# Editing a minibinder against a tRNA methyltransferase

The target is the SAM-dependent MTase TRM10-type domain of tRNA (guanine(9)-N1)-methyltransferase from Eremothecium gossypii.

Target sequence: TPRVNVNQKDSGIKVIIDCAFDELMNEKEIVSLSTQITRAYSANKRENHFADVKVTSFNKRLKERFDCGLKGANYDAWKHFEFTDESALPTTNAVYLTADTDETLETLEPGTTYIVGGIVDKNRHKALCYNKAKELGIPTRRLPIGEYIKLCGRKVLTTTHVIQIMLRYFDNHDWKEAFESVLPARKLAE

Starting binder: DAIEELREFLGDMAEIMLEAGELNLESFEKIFNDNIPDFNGDGVSEEEMEEVFRETFNKYKAIRQ

The predicted pose of the binder on its target:
């Protein structure tokens, strides 16, 4: 079955993967992040809806990984998926997604930019993205996972899963179905 | 479940590399080897991983050829 969906609709949202945390990760975590970003692109071309995705602060070891170890993926040609070394984040019409806030995200709104922290750290840096968003004056929200399902094990979602859940939401505007259809069965079992 | 996650991962990577015209055994092995520790930690044996690797490579290479 083709893994490219030629009938995709534009979700109308923008997603920024904020990769300004390179120095907080070891080599294995950089490789893992690069894989998560690559798989987010795969989701963005396969789902029924796509977002306009931008990877910011794309420099240092993450860029080296894409230029050398993942050269075969040809990221410069990825549609609806941009890379920039610029670190600036929007402060208007933007929401920084983080689990470290008590304010939940009720809907995804076309015209809004959703920022996801590009870091793999096994939760060693508590409230990192929340604190960055507060310092920059960017509103924070969390995905409403606990309102609809109970996660087993570690409650940290991968960058891939976050983006795929957001895209899946547009199929019927149903968070429960988005979470259940994207997360692996071992995360959903009691 | 971990085997299915591996199959999905390798399928994603193979498709992207095929799209770019860069899918060959050497390049696909490098991607596979860089990510072995993550899946071995989830309980997938090296033998199972090798089997899924070869199945996936052959599947996507056949599409081109």
């Amino acid at each position: 079955t083709p893994r490219v969906n030629v009938n995709q609709k534009d979700s109308g949202i923008k997603v920024i993967i904020d990769c300004a945390f390179d120095e907080l990760m070891n080599e294995k975590e950089i490789v893992s992040l690069s894989t998560q970003i690559t798989r987010a692109y795969s989701a963005n071309k396969r789902e029924n809806h796509f977002a306009d995705v931008k990877v910011t602060s794309f420099n240092k070891r993450l860029k080296e990984r894409f230029d050398c170890g993942l050269k075969g993926a040809n990221y410069d040609a990825w549609k609806h998926f941009e890379f920039t070394d610029e670190s600036a984040l929007p402060t208007t019409n933007a929401v920084y997604l983080t689990a470290d806030t008590d304010e939940t995200l009720e809907t995804l709104e076309p015209g809004t930019t959703y920022i996801v922290g590009g870091i793999v750290d096994k939760n060693r840096h508590k409230a990192l993205c929340y604190n960055k968003a507060k310092e920059l004056g960017i509103p924070t929200r969390r995905l409403p996972i606990g309102e609809y399902i109970k996660l087993c094990g570690r409650k940290v979602l991968t960058t891939t899963h976050v983006i795929q859940i957001m895209l899946r939401y547009f199929d019927n505007h149903d968070w429960k179905e988005a979470f259940e259809s994207v997360l692996p069965a071992r995360k959903l079992a009691e | 479940d971990a085997i299915e996650e591996l199959r999905e991962f390798l399928g994603d990577m193979a498709e992207i590399m095929l799209e770019a015209g860069e899918l060959n055994l050497e390049s696909f092995e490098k991607i596979f080897n860089d990510n072995i520790p993550d899946f071995n930690g989830d309980g997938v044996s090296e033998e199972e991983m090798e089997e899924v690797f070869r199945e996936t490579f052959n599947k996507y290479k056949a599409i081109r050829q």

Nothing here is measured experimentally: all structures and outcomes are computational predictions.

## D38E

Q: Does D38E weaken the starting binder's predicted interaction with the target?

A: No, it is essentially unaffected. In the binder's second helix, D38 only grazes target S32, while the longer glutamate reaches it to pack and hydrogen bond. That contact apparently adds little, and the starting binder remains the incumbent, the best design so far, on which the next is built.

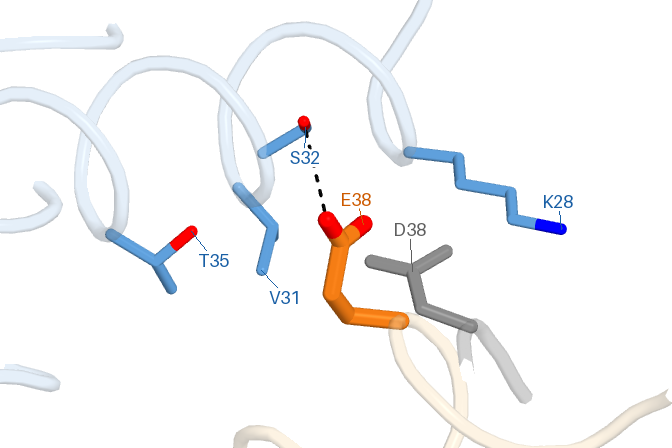
D38E beside target K28, V31, S32 and T35, with the old side chain gray, the new one orange and target residues blue. In every panel, a dashed line is a polar contact in that particular model; the discussion ignores those that don't recur across predictions.

## D12W+A20L

Q: After D12W+A20L, how well is this design expected to bind?

A: Probably less well than before. In the binder's first helix, D12 forms salt bridges with target R39 and R46 and a hydrogen bond with target S42. Binder A20 lightly brushes target G72, A73 and N74. The design cannot be placed reliably, so lost charge and added bulk are only possible causes. Neither edit is kept.

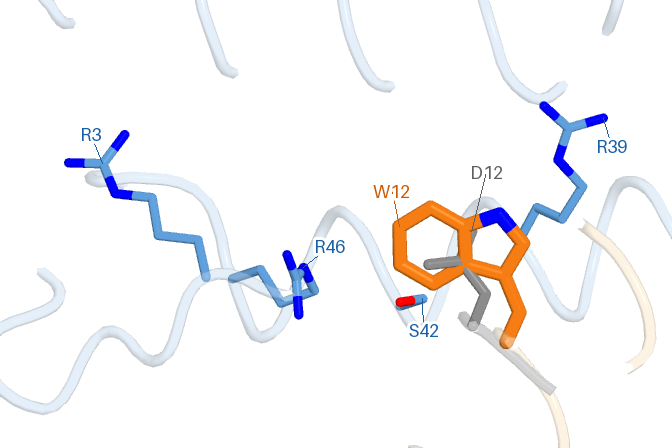
D12W with target R3, R39, S42 and R46.

## E15N+K30Q

Q: True or false: E15N+K30Q is predicted to bind less tightly than the incumbent.

A: False; predicted binding is roughly equal. Binder N15 keeps glutamate's packing on target R3 and the hydrogen bond to its backbone, but loses the salt bridge to target K45. Binder Q30 largely gives up lysine's packing on target G69. Neither lost contact seems essential, and the incumbent stays.

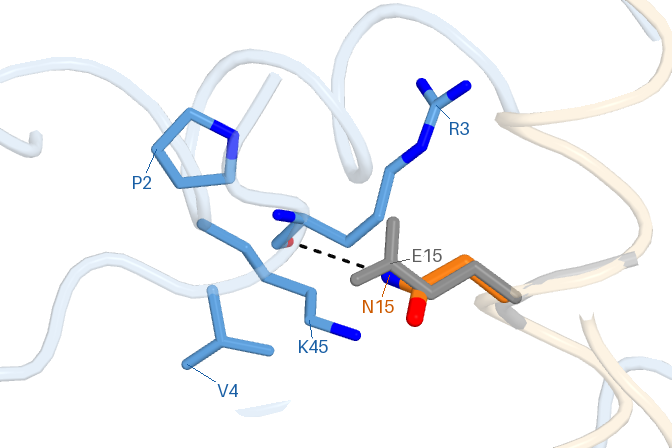
E15N with target P2, R3, V4 and K45.

## F9E+D12R

Q: Claim: F9E+D12R is a better predicted binder than the incumbent. Agree or disagree?

A: Disagree; it is predicted to bind far worse. Binder F9 rests against target T35 and R39, and glutamate removes its ring. Arginine at binder position 12 puts positive charge where aspartate pairs with target arginines. Repulsion and lost packing are plausible, but no trustworthy pose emerges to show either. Both edits are dropped.

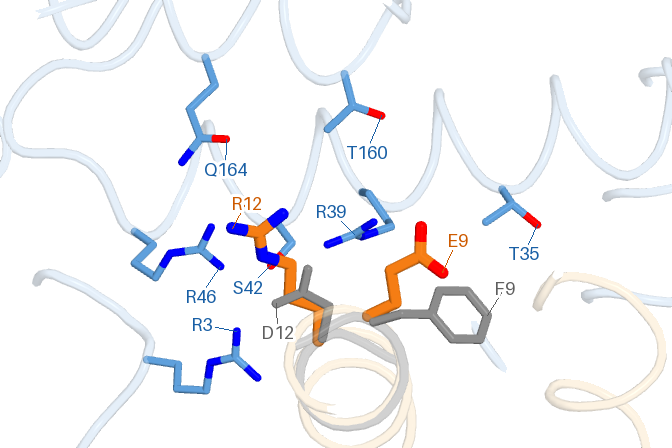
F9E+D12R laid onto the earlier design's pose, with target residues including T35, R39, S42 and R46.

## P37A

Q: Does P37A weaken the modelled interaction?

A: No, the modelled interaction tightens greatly. Binder P37 skims target K28, and alanine makes no lasting contact. Elsewhere, binder N35 gains packing on target T35, while binder E8 loses its salt bridge to target R39 and binder I31 its packing on target L70.

These shifts hardly explain the gain. Proline lacks the backbone hydrogen a helix uses for bonding, so alanine may steady the second helix. P37A joins the incumbent.

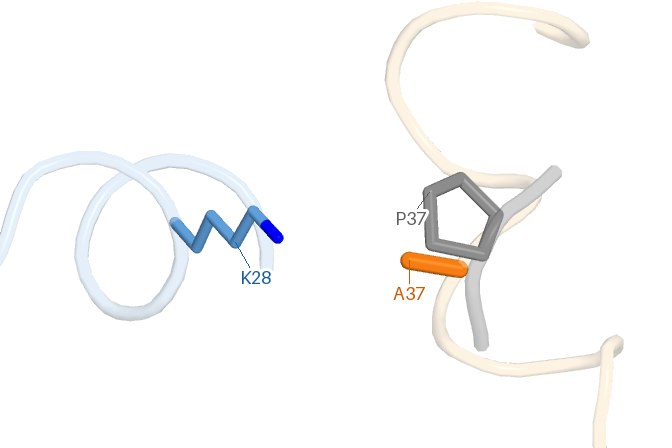
P37A beside target K28.

## A20N

Q: After A20N, how good is predicted binding?

A: Probably far poorer than before. Asparagine hydrogen bonds to the backbone of target G72 and A73, which alanine merely brushes. Yet binder E19 loses its hydrogen bond to target Y41, and binder N35 its packing on target T35. A larger side chain at this point in the first helix may unseat other contacts. Alanine stays.

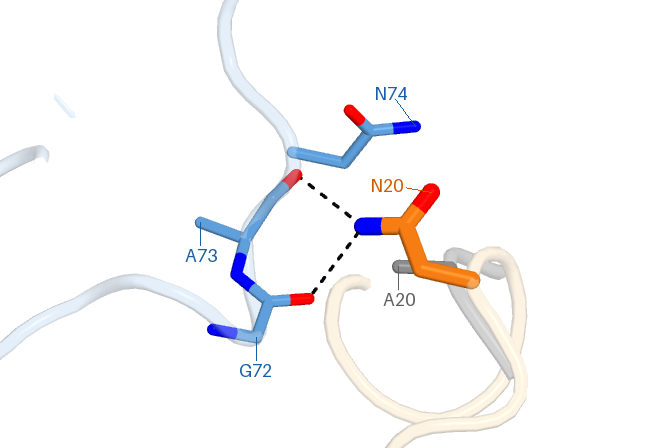
A20N with target G72, A73 and N74.

## E19D+D34S

Q: True or false: E19D+D34S has weaker computed binding than the incumbent.

A: True, far weaker. Shortening binder E19 trades its hydrogen bond to target Y41 for a salt bridge with target R3. In the second helix, small, neutral serine gives up binder D34's salt bridge and packing with target R65. Either change could be responsible, and neither is kept.

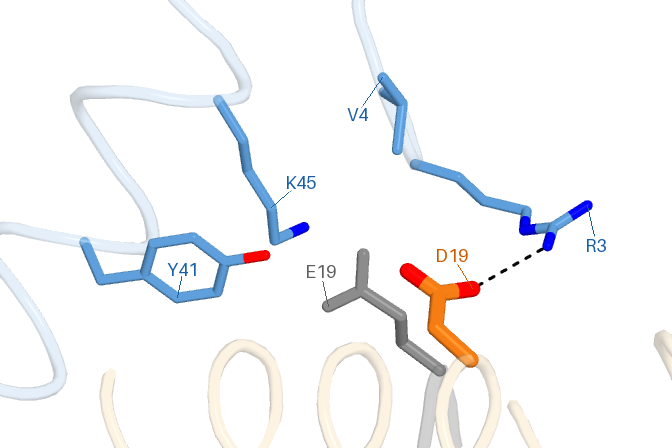
E19D with target R3, V4, Y41 and K45.

## E15W+G41S

Q: Claim: E15W+G41S improves on the incumbent's predicted binding. Agree or disagree?

A: Agree, it is predicted to bind better. Binder W15 exchanges glutamate's polar bonds for broad packing across target P2, R3, V4, S42, K45 and R46. A large ring suits proline, valine and the carbon stems of basic side chains. Binder loop position 41 makes no steady contact before or after, so tryptophan is the likelier cause, though it is not tested alone. Both edits carry forward.

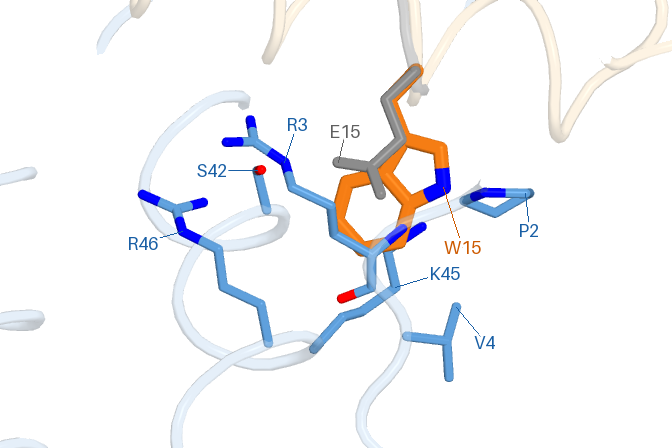
E15W with target P2, R3, V4, S42, K45 and R46.

## D1S+E8D

Q: Does D1S+E8D weaken the computed interaction?

A: No, it is predicted to tighten. Binder E8 only skims target R39 in the incumbent, whereas the shorter D8 forms a salt bridge with target R3. The backbone of binder G11 also gains a hydrogen bond to that arginine. Binder position 1 has no lasting contact either way. A better hold on target R3 may explain the gain, but the credit belongs to the pair, and both are kept.

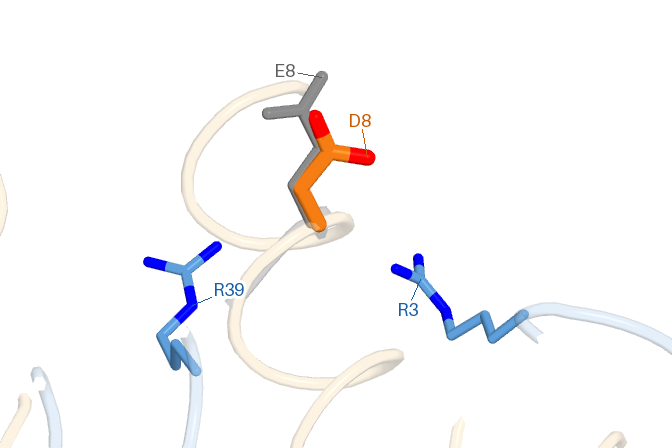
E8D with target R3 and R39.

## D8L+K30Y

Q: After D8L+K30Y, how well is the design predicted to bind?

A: Probably much less well. Binder Y30 packs against target R65 and G69, removing a positive charge near that arginine. However, leucine cannot keep binder D8's salt bridge to target R3, which also loses its bonds to binder G11 and Y60. Those losses may outweigh anything tyrosine offers. The incumbent stands.

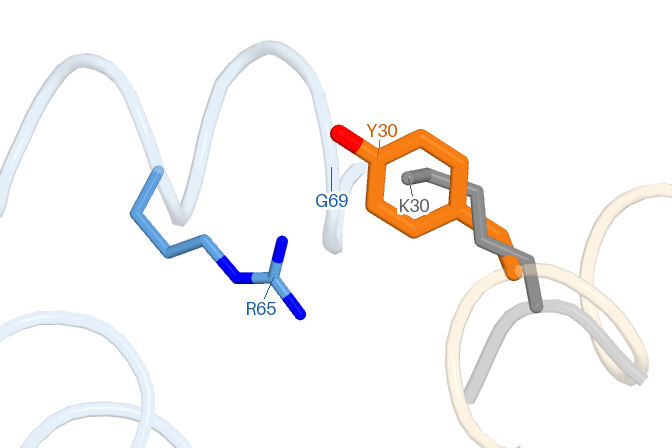
K30Y with target R65 and G69.

## E19D+A20Q

Q: True or false: E19D+A20Q is expected to bind less tightly than the incumbent.

A: True, by a wide predicted margin. Binder E19 now hydrogen bonds to target Y41 and both packs and pairs with target K45. Aspartate retains only the salt bridge. Binder Q20 reaches the backbone of target A73, but binder E5 and D8 lose their salt bridges to target R186 and R3, suggesting a shifted first helix. Both edits are discarded.

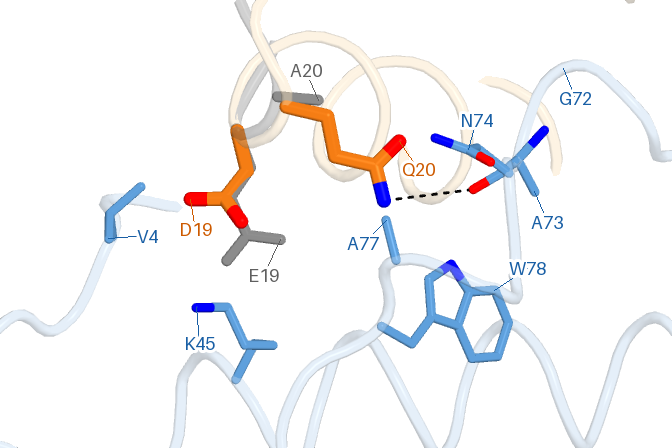
E19D+A20Q, with the old binder laid onto the new pose, near target K45, G72, A73 and N74.

## A20Q+I31V

Q: Claim: A20Q+I31V is a better modelled binder than the incumbent. Agree or disagree?

A: Disagree; its predicted binding is far worse. Binder Q20 packs and hydrogen bonds with target N74, while the smaller V31 loses isoleucine's faint contacts with target R65 and L70. As with A20N, binder E19 loses its bond to target Y41. Crowding at binder position 20 is again plausible, although valine may contribute. Neither edit survives.

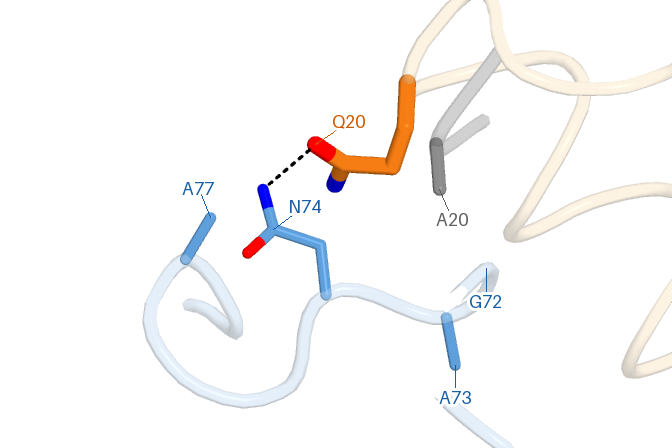
A20Q with target G72, A73, N74 and A77.

## D12A

Q: Does D12A weaken the predicted interaction?

A: Yes, greatly. In the incumbent, D12 pairs with target R3, R39 and R46 and hydrogen bonds to target S42. Alanine keeps only glancing contact with target R3 and S42. This lone edit adds neither bulk nor opposing charge, suggesting that the carboxylate itself matters, which also fits the tryptophan and arginine designs. Aspartate stays.

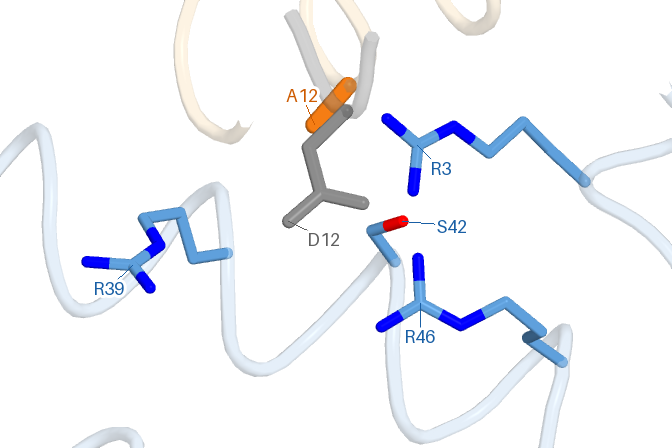
D12A with target R3, R39, S42 and R46.

## E19D+A20H

Q: After E19D+A20H, what binding is expected?

A: Probably far weaker than before. Binder H20 reaches well beyond alanine, packing against target Y41, A77 and W78 and hydrogen bonding to that tyrosine. Meanwhile, binder D19 scarcely reaches target K45, and binder E22 loses its packing on target G72. The new contacts apparently fail to compensate, and the incumbent is unchanged.

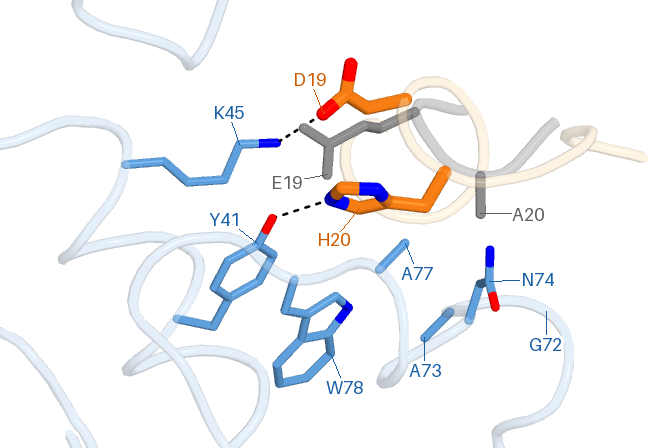
E19D+A20H with target residues including Y41, K45, A77 and W78.

## A20Q+N35Y

Q: True or false: A20Q+N35Y has lower predicted affinity than the incumbent.

A: True, it is predicted to bind less tightly. Binder Q20 again engages target N74. Binder N35 packs and hydrogen bonds with target T35, whereas the bulkier tyrosine finds no steady partner. Either edit may be costly, and neither is adopted.

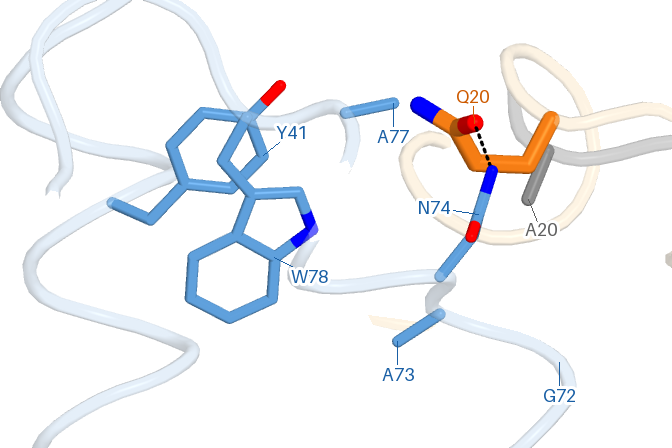
A20Q with target Y41, G72, A73, N74, A77 and W78.

## D1S+E8D+E15W+P37A+G41S

The best design overall carries these edits. Its interface is confidently modelled, and it is predicted to bind far better than the starting binder.

Final binder: SAIEELRDFLGDMAWIMLEAGELNLESFEKIFNDNIADFNSDGVSEEEMEEVFRETFNKYKAIRQ

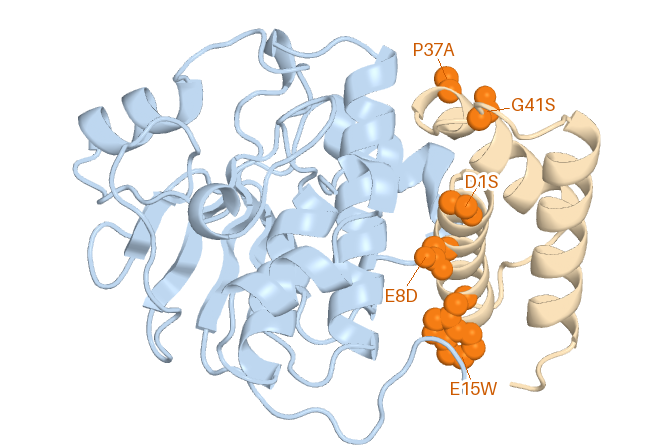
The final complex, with the target pale blue, the binder pale orange and side chains that differ from the start as orange spheres.

What does this target want from a binder? The predictions favor acidic side chains facing its basic surface, most clearly binder D12 among target R3, R39 and R46. Paired edits give less direct support for binder D8 at target R3, full-length binder E19 at target Y41 and K45, and binder D34 at target R65.

The favored design also packs binder F9, M13 and I16 against the target helix spanning T35 to S42, lays binder W15 on the start of the target chain, and keeps the compact, polar binder N35 against target T35.

The predictions favor alanine at binder positions 20 and 37. They argue against removing the charge at 12, restoring proline at 37, or enlarging 20, even when the larger side chain makes new hydrogen bonds.